# Side-chain swaps in a minibinder against a Penicillium peptidase M20 dimerisation domain-containing protein

The target was a peptidase M20 dimerisation domain-containing protein from Penicillium.

Target sequence: MGYTHYFEVKNPKTSEWQTAWSQLVQDVPKIVEAAGIDISGPSLDEDIVTPLLADTKKGIGLNGVGSDGAHETLLIEPKNWEDLNFCKTERKEYDEVVTCVLLRAFMLAPENFSVSSDGYWDEWNEGKDLYQRLWPQDEIRCPLPDEGEEDEVDMVEE

Starting binder sequence: ESLADRLYRAFGGPRLPVEVVRDDPELNEVEVIVFYRGREVLDVEARGTPEEIIEQVKQAIKEYLRRHP

Structure prediction before any mutation:
């Protein structure tokens, strides 16, 4: 079974998204440092580590390291915003960095950044924990719009 | 903008190259070949409005990715 997260940008020319994009680029290195796991930038070969890519003009690019840690490079490019974008992580260790980055993008611009996932929201806990360490005053919102109905609506919260 | 141009804008990047192999703009029908990691992985026939066609291709891609590591 594959394990993939999907994302798209709506209305990318608005100042709201462009401001969020600039902030996201600044936040990615903070996320990587806080995660404390081996992270590479984009690479042609899983055995070759490259510098983390986080640049407003070139984009965001990161992967895990080695055959056990790497899978698909997360690329968020400042072009083709309307493309279906995705990152297949196969639940490898760097998945928490990927989900945290996607969550950050959503939190910065919830009207512009759409996210879906092969995982349920409770499978994002490591990414949420990472996010919360960096931005403890933010109230995290679920970015997954269609996560199996509003089951919480059926439960009375006491 | 043609339907094929819209499809190339939505999909045709280096990670997920697509090829429009049949395009019938009068019926709003297409056949799209999707490549992933250098291999043809899908042959999608879609019809409807341009938005509906794009969504059909997206769902086929998501289902493929979910079934394969």
């Amino acid at each position: 079974m594959g394990y993939t997260h999907y994302f798209e940008v709506k209305n990318p020319k608005t100042s709201e998204w462009q401001t969020a994009w600039s902030q996201l680029v600044q936040d990615v290195p903070k996320i990587v440092e806080a995660a404390g796991i081996d992270i590479s930038g984009p690479s042609l070969d899983e055995d070759i580590v490259t510098p983390l890519l986080a640049d407003t003009k070139k984009g965001i690019g990161l992967n895990g390291v080695g055959s056990d840690g790497a899978h698909e490079t997360l690329l968020i490019e400042p072009k083709n915003w309307e493309d279906l974008n995705f990152c297949k992580t196969e639940r490898k260790e760097y998945d928490e960095v990927v989900t945290c980055v996607l969550l950050r993008a959503f939190m910065l611009a919830p009207e512009n950044f759409s996210v879906s996932s092969d995982g349920y929201w409770d499978e994002w806990n490591e990414g949420k924990d990472l996010y919360q360490r960096l931005w403890p005053q933010d109230e995290i919102r679920c970015p997954l719009p269609d996560e199996g109905e509003e089951d919480e609506v059926d439960m009375v919260e006491e | 903008e043609s339907l094929a141009d819209r499809l190339y804008r939505a999909f045709g990047g280096p990670r997920l190259p697509v090829e429009v192999v049949r395009d019938d703009p009068e019926l709003n029908e297409v056949e799209v070949i999707v490549f992933y990691r250098g291999r043809e992985v899908l042959d999608v026939e879609a019809r409807g409005t341009p938005e509906e066609i794009i969504e059909q291709v997206k769902q086929a891609i998501k289902e493929y990715l979910r079934r394969h590591p």

Every structure and binding outcome described here was predicted by computation rather than measured.

## Step 1: P69W

The starting design served as the first reference. Its C-terminal Pro69, which only grazed target Met1, Gly2, His71, Lys88 and Glu90, was replaced by tryptophan. Following this swap, predicted binding was greatly reduced.

The variant could not be placed reliably on the target and was dropped. The bulky indole may have been hard to accommodate at this edge of the interface.

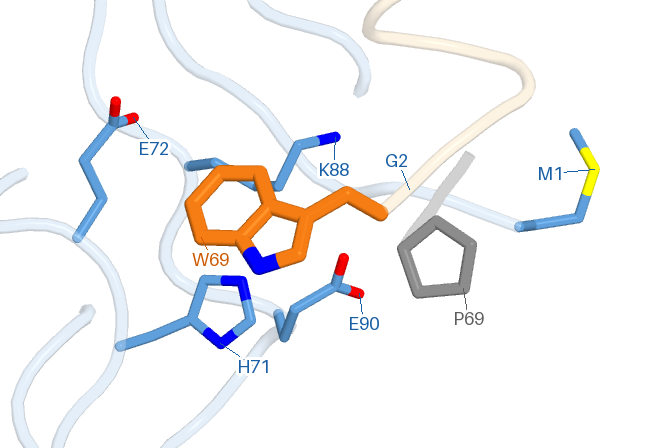
P69W overlaid on the reference pose, with the old side chain in gray, the new one in orange, and target Met1, Gly2, His71, Glu72, Lys88 and Glu90 in blue. Each close-up shows one of several predicted models, with close polar atoms joined by dashes; the text goes by what most predictions agree on, which may be fewer bonds.

## Step 2: Y36F

Tyr36, on the binder's second strand, hydrogen-bonded to target Glu72 and rested against target Phe86. With phenylalanine there, the complex was predicted to form less readily.

No dependable binding geometry emerged, and tyrosine was kept. Because this swap removed only the hydroxyl group, the result suggested that the hydrogen bond to Glu72 mattered.

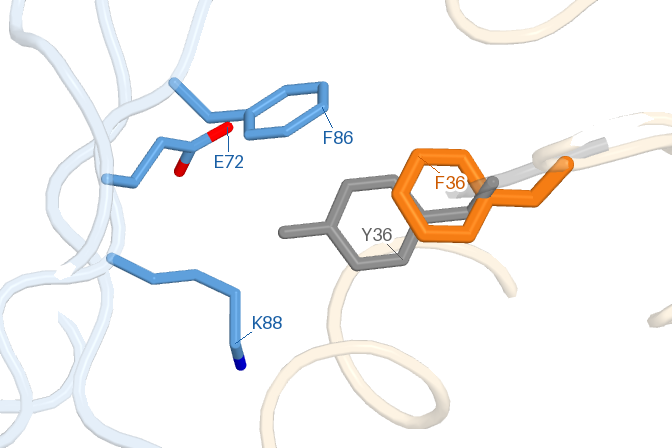
Y36F beside target Glu72, Phe86 and Lys88.

## Step 3: L65M

Leu65, in the binder's second helix, lay against target Phe86 and made a backbone hydrogen bond to target Lys88. Carrying methionine instead, the binder was expected to attach much more firmly.

Met65 preserved both contacts and also reached target Tyr6. Its longer, unbranched side chain probably fitted the two aromatic rings better while remaining hydrophobic. The L65M design became the reference.

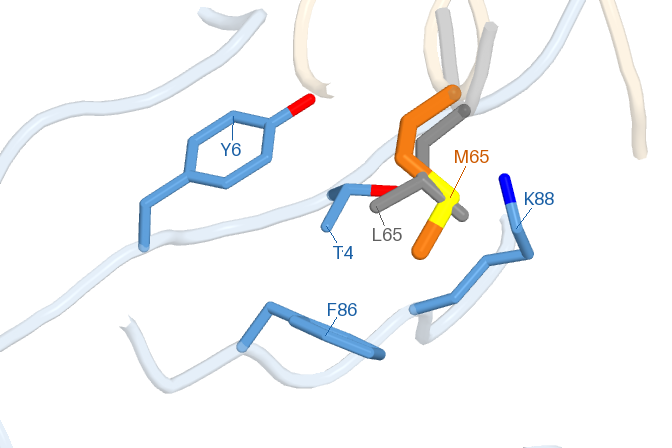
L65M among target Thr4, Tyr6, Phe86 and Lys88.

## Step 4: R15N

Arg15, in the loop after the binder's first helix, packed against target Glu72 and Leu75, formed a salt bridge with Glu72 and hydrogen-bonded to the backbone of target Thr73. For asparagine, the computed call was that binding was sharply down.

Asn15 touched only target Phe86. It was probably too short to cover the surface that arginine had reached, and the swap was discarded.

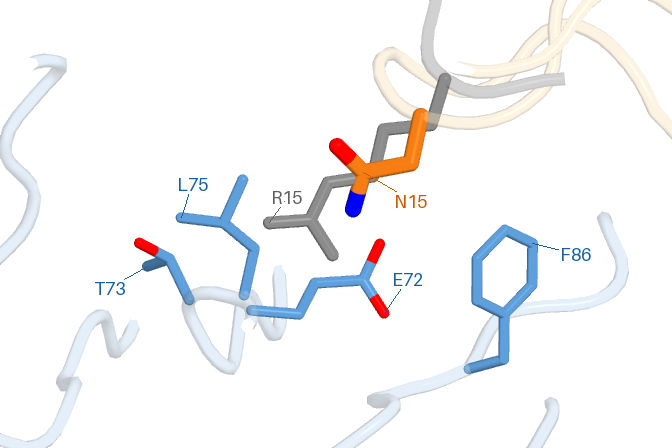
R15N with target Glu72, Thr73, Leu75 and Phe86.

## Step 5: P17S

Pro17, on the binder's first strand, had no persistent contact with the target. When serine was introduced there, predicted binding improved.

Ser17 had no persistent contact either, so direct interactions did not explain the gain. Nearby, binder Pro14 took over from Arg15 in packing against target Leu75, suggesting that removal of the proline ring let the preceding loop settle differently. L65M+P17S became the reference.

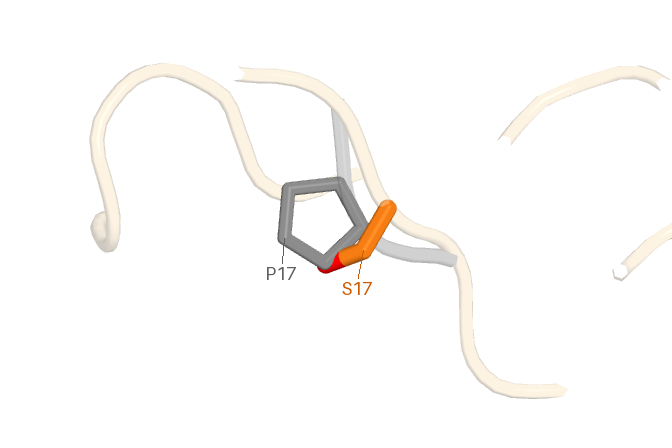
P17S, with no target residue near enough to be drawn.

## Step 6: K62E

Lys62, in the binder's second helix, engaged target Tyr6 through packing and a backbone hydrogen bond, and also hydrogen-bonded to target Ser116. Following the swap to glutamate, modelled binding was greatly reduced.

Glu62 retained the Tyr6 contacts but lost Ser116. One helical turn away, binder Lys58 gave up its salt bridge to target Glu8 and lay against target Leu84. The reversed charge may have disturbed both polar interactions, and lysine was retained.

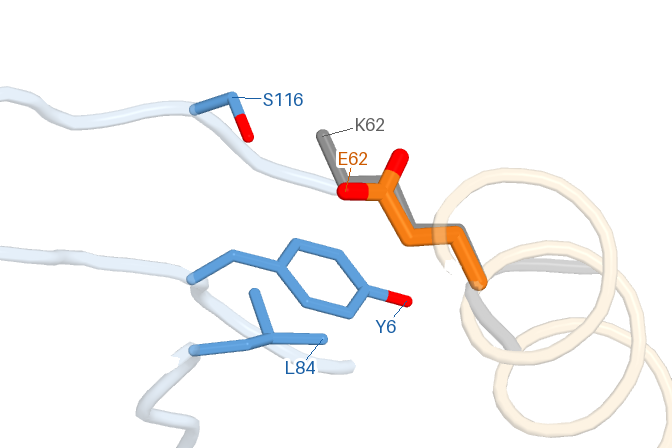
K62E near target Tyr6, Leu84 and Ser116.

## Step 7: R67K

Arg67, at the end of the binder's second helix, only brushed target Gly2. With lysine in its place, the complex was predicted to form about as readily.

Lys67 made glancing contact with target Met1 and Gly2. Exchanging one positive side chain for another at the periphery apparently mattered little, and the reference was unchanged.

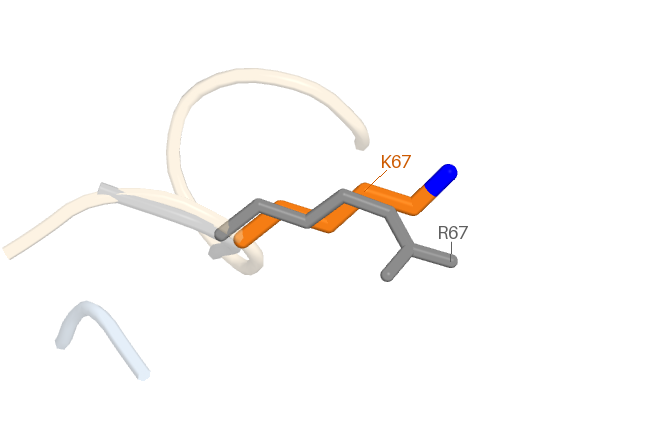
R67K, with no target residue within drawing range.

## Step 8: M65E

In the reference, binder Met65 nestled against target Thr4, Tyr6, Phe86 and Lys88, with a backbone hydrogen bond to Lys88. Carrying glutamate at this position, the binder was expected to attach far less firmly.

No reliable complex was obtained, and methionine stayed. Burying a carboxylate against two aromatic rings probably cost more in lost hydration than the neighboring target lysine could repay.

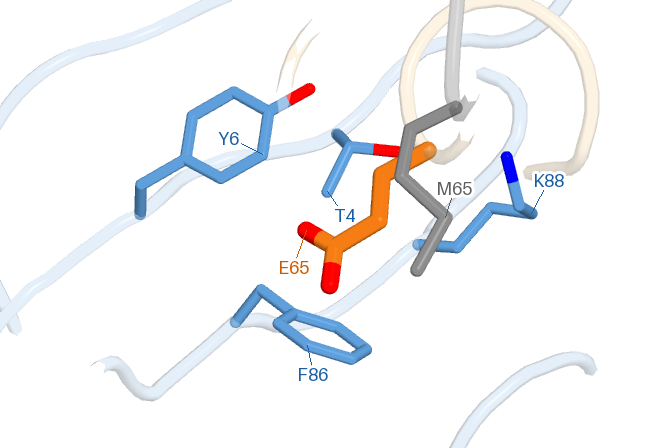
M65E overlaid on the reference pose, among target Thr4, Tyr6, Phe86 and Lys88.

## Step 9: Y36R

Binder Tyr36, still hydrogen-bonded to target Glu72 and packed against target Phe86, was changed to arginine. The prediction put binding steeply down.

The variant's placement was uncertain, and it was set aside. Arginine could in principle pair with Glu72, but it lacks an aromatic ring. Together with Y36F, this suggested that the site needed both the ring and the hydroxyl of tyrosine.

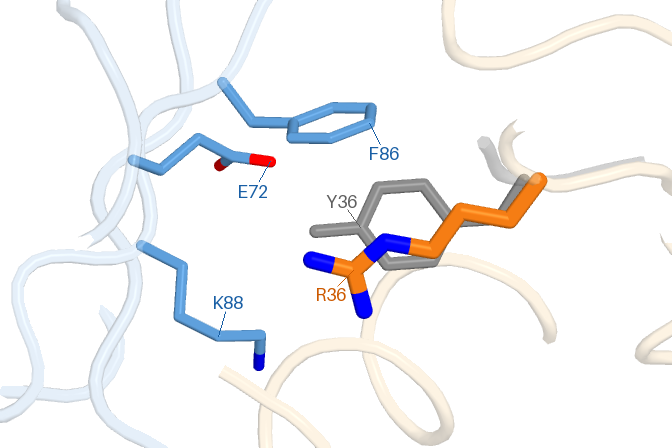
Y36R overlaid on the reference pose, beside target Glu72, Phe86 and Lys88.

## Step 10: K58G

Lys58, in the binder's second helix, formed a salt bridge with target Glu8. When glycine was introduced into the reference here, predicted binding declined.

Gly58 made no lasting target contact. Binder Ile61 also lost its packing against target Leu84, and binder Gly13 its backbone hydrogen bond to target Asp83. The missing charge pair and glycine's tendency to loosen helices may both have contributed. The swap was not kept.

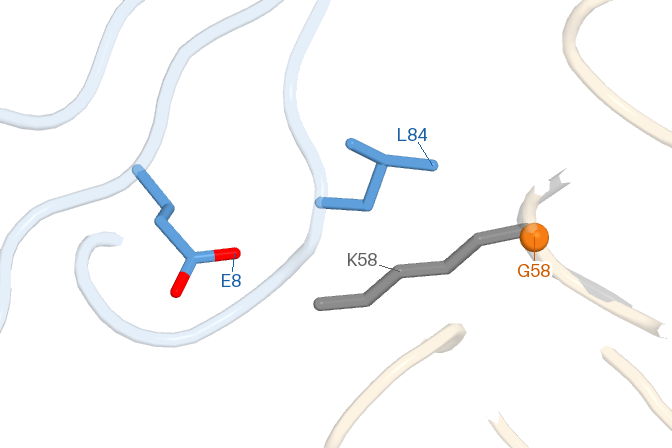
K58G near target Glu8 and Leu84.

## Step 11: R15F

Binder Arg15 now met target Glu72 through packing and a salt bridge, and hydrogen-bonded to the target backbone at Thr73 and Phe86. Following its replacement by phenylalanine, computed binding was essentially unaltered.

Phe15 lost the polar interactions but spread across target Glu72, Leu75 and Phe86. Broader packing apparently compensated, implying that a large side chain could serve here without a charge. With no clear gain, the reference kept arginine.

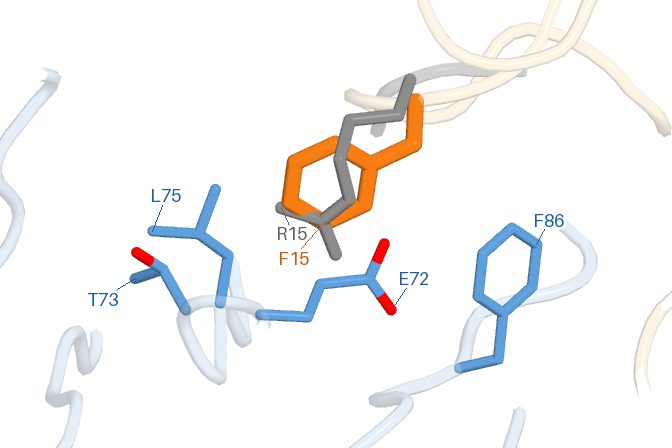
R15F with target Glu72, Thr73, Leu75 and Phe86.

## Step 12: G13A

Gly13, in the loop after the binder's first helix, made a backbone hydrogen bond to target Asp83. With alanine there, the complex was predicted to form less readily.

Ala13 touched target Asn85, but the hydrogen bond was gone. Glycine permits backbone angles that other residues disfavor, so even a methyl group may have altered the loop's approach. Glycine was retained.

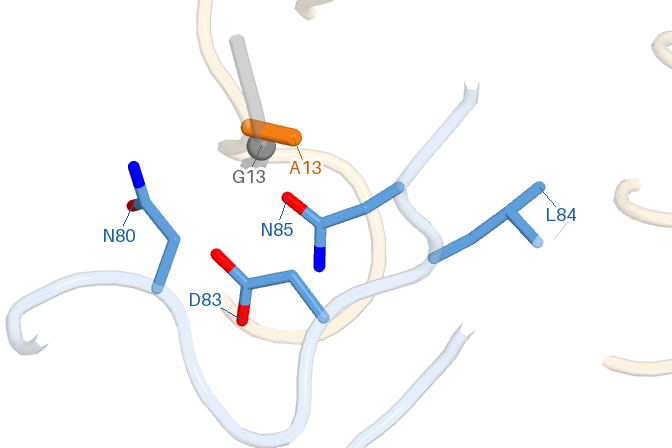
G13A beside target Asn80, Asp83, Leu84 and Asn85.

## Step 13: L16A

Leu16, on the binder's first strand, leaned on target Phe86. Carrying alanine instead, the binder was expected to attach much less firmly.

Ala16 still touched Phe86, but the binder shifted on the target. Its Gly13 lost the hydrogen bond to target Asp83, and its Arg15 no longer packed against target Glu72. Leucine's bulk probably held the adjoining loop in register, and the swap was rejected.

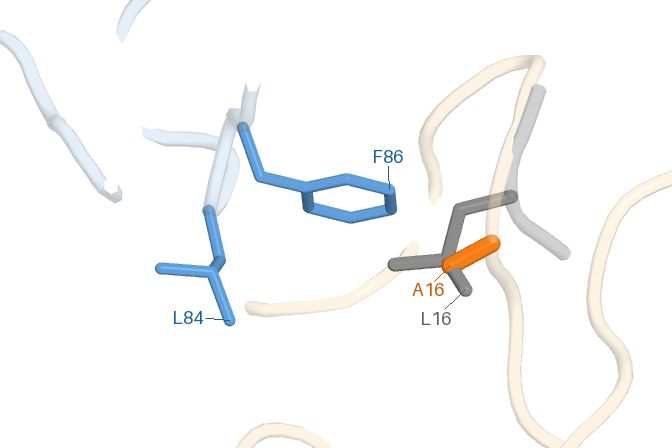
L16A next to target Leu84 and Phe86.

## Step 14: R67A

Binder Arg67, in marginal contact with target Gly2, was shortened to alanine. The computed call was that binding was roughly flat.

Ala67 merely skimmed target Met1 and Gly2. Taken with R67K, this suggested that neither length nor charge at this position contributed much. The reference stayed as it was.

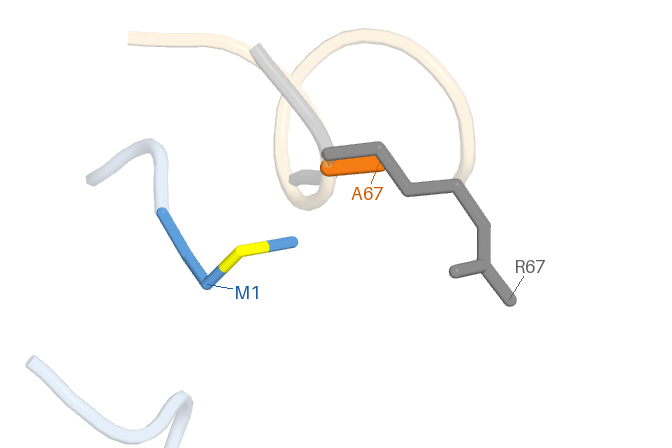
R67A near target Met1.

## Step 15: R15Q

Binder Arg15, which paired with and packed against target Glu72 and bonded to the target backbone at Thr73 and Phe86, was changed to glutamine. When this swap was introduced, modelled binding declined.

Gln15 packed against Glu72 and hydrogen-bonded to it, but lacked the salt bridge and the backbone bonds. It seemed to preserve more of arginine's role than asparagine had, without the compensating surface of phenylalanine. Arginine remained.

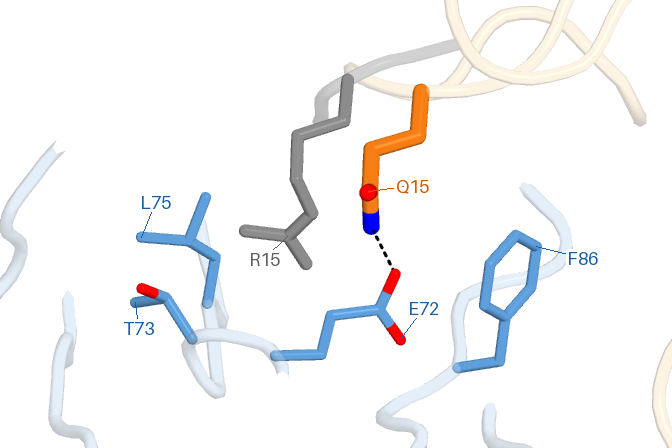
R15Q with target Glu72, Thr73, Leu75 and Phe86.

## Step 16: G13W

Binder Gly13, whose backbone bonded to target Asp83, was replaced by tryptophan. Following this swap, predicted binding was severely reduced.

Trp13 lay against target Asn80 and lacked the Asp83 bond, while binder Pro14 lost its packing against target Leu75 and Asn80. The large ring probably displaced its neighbor, which would explain a heavier penalty than that for alanine. The variant was dropped.

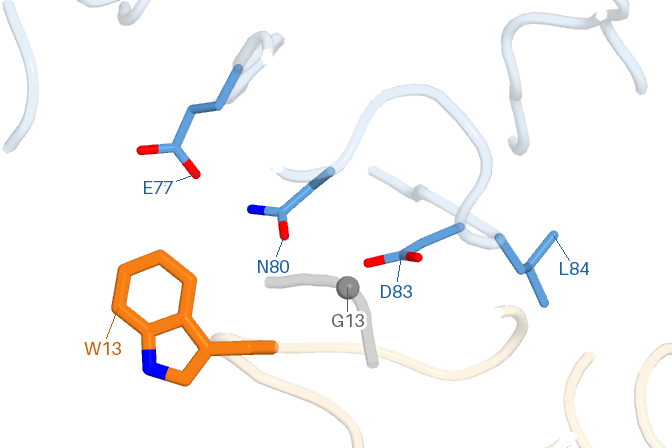
G13W beside target Glu77, Asn80, Asp83 and Leu84.

## Step 17: K58R

Binder Lys58, the salt-bridge partner of target Glu8, was exchanged for arginine. The complex was predicted to form far less readily.

No trustworthy arrangement of the two chains emerged, so contacts could not explain the loss. Positive charge alone appeared insufficient, perhaps because the broad guanidinium group fitted poorly where lysine's compact amine had sat. Lysine was kept.

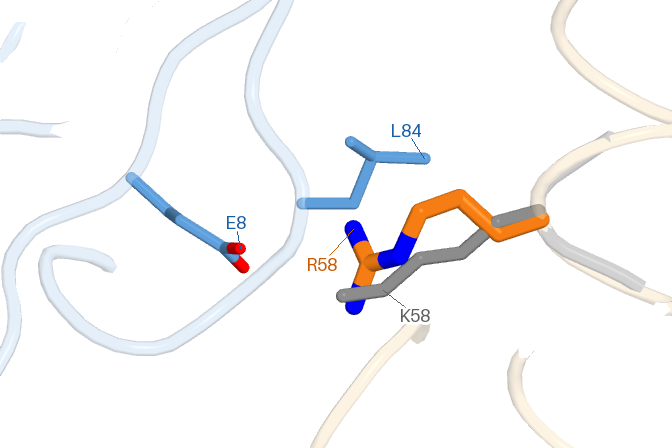
K58R overlaid on the reference pose, near target Glu8 and Leu84.

## Step 18: K58H

The same binder lysine, paired with target Glu8 in the reference, was changed to histidine. Carrying this swap, the binder was expected to attach far less firmly.

His58 rested against target Leu84 and made no salt bridge. Binder Gly13 also lost its bond to target Asp83, and binder Pro14 its contact with target Leu75. Shorter and mostly neutral, histidine probably could not pair with Glu8, and its ring may have unsettled the loop. The swap was not adopted.

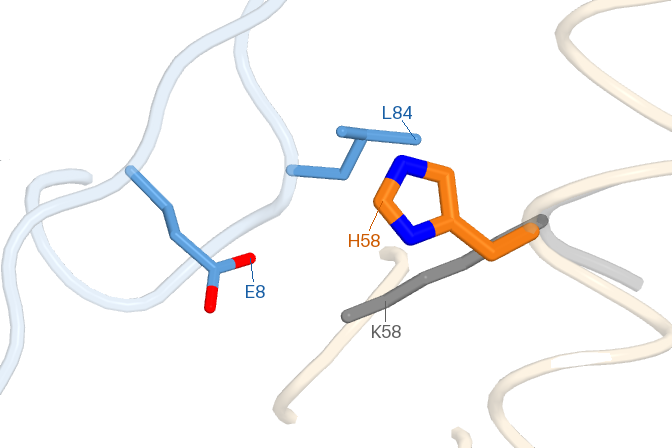
K58H near target Glu8 and Leu84.

## L65M+P17S

The best design overall was L65M+P17S. Its interface was modelled with confidence, and its predicted binding was far better than that of the starting design.

Final binder sequence: ESLADRLYRAFGGPRLSVEVVRDDPELNEVEVIVFYRGREVLDVEARGTPEEIIEQVKQAIKEYMRRHP

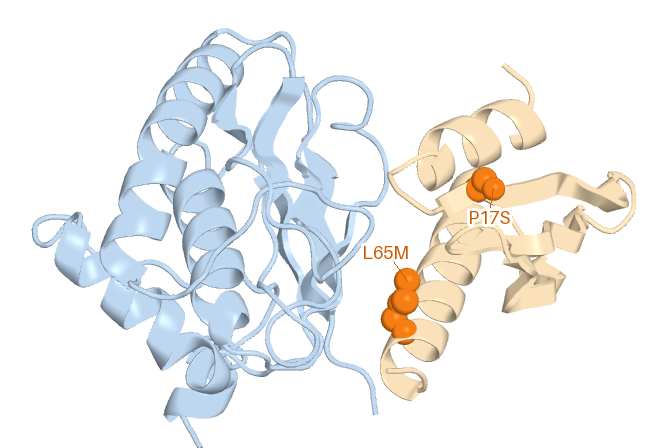
The whole final complex, with the target in pale blue, the binder in pale orange and the side chains changed by L65M+P17S as orange spheres.

The predictions favored a binder that surrounded target Phe86 with substantial hydrophobic side chains: methionine at 65, which also reached target Tyr6, leucine at 16, and tyrosine at 36, whose hydroxyl engaged target Glu72. They also favored lysine at binder positions 58 and 62, facing target Glu8 and Ser116, respectively. In and beside the first loop, the preference was for glycine at 13, a large side chain such as arginine or phenylalanine at 15, and serine over proline at 17. Position 67 tolerated both replacements tried.

Other parts of the modelled interface went untested. Binder Ala10, Phe11 and Ile61 gathered around target Leu84, and binder Pro14 lay against target Leu75 and Asn80. Near the binder's C terminus, Arg66 engaged target Gly2 and Asp118, and His68 made a backbone hydrogen bond to target Lys88.

In the binder, the predictions argued against glutamate at 62 or 65, side chains added at 13, shorter amides at 15, truncation at 16 and tryptophan at 69. Even conservative swaps were disfavored at Tyr36 and Lys58, where the exact polar group appeared to matter.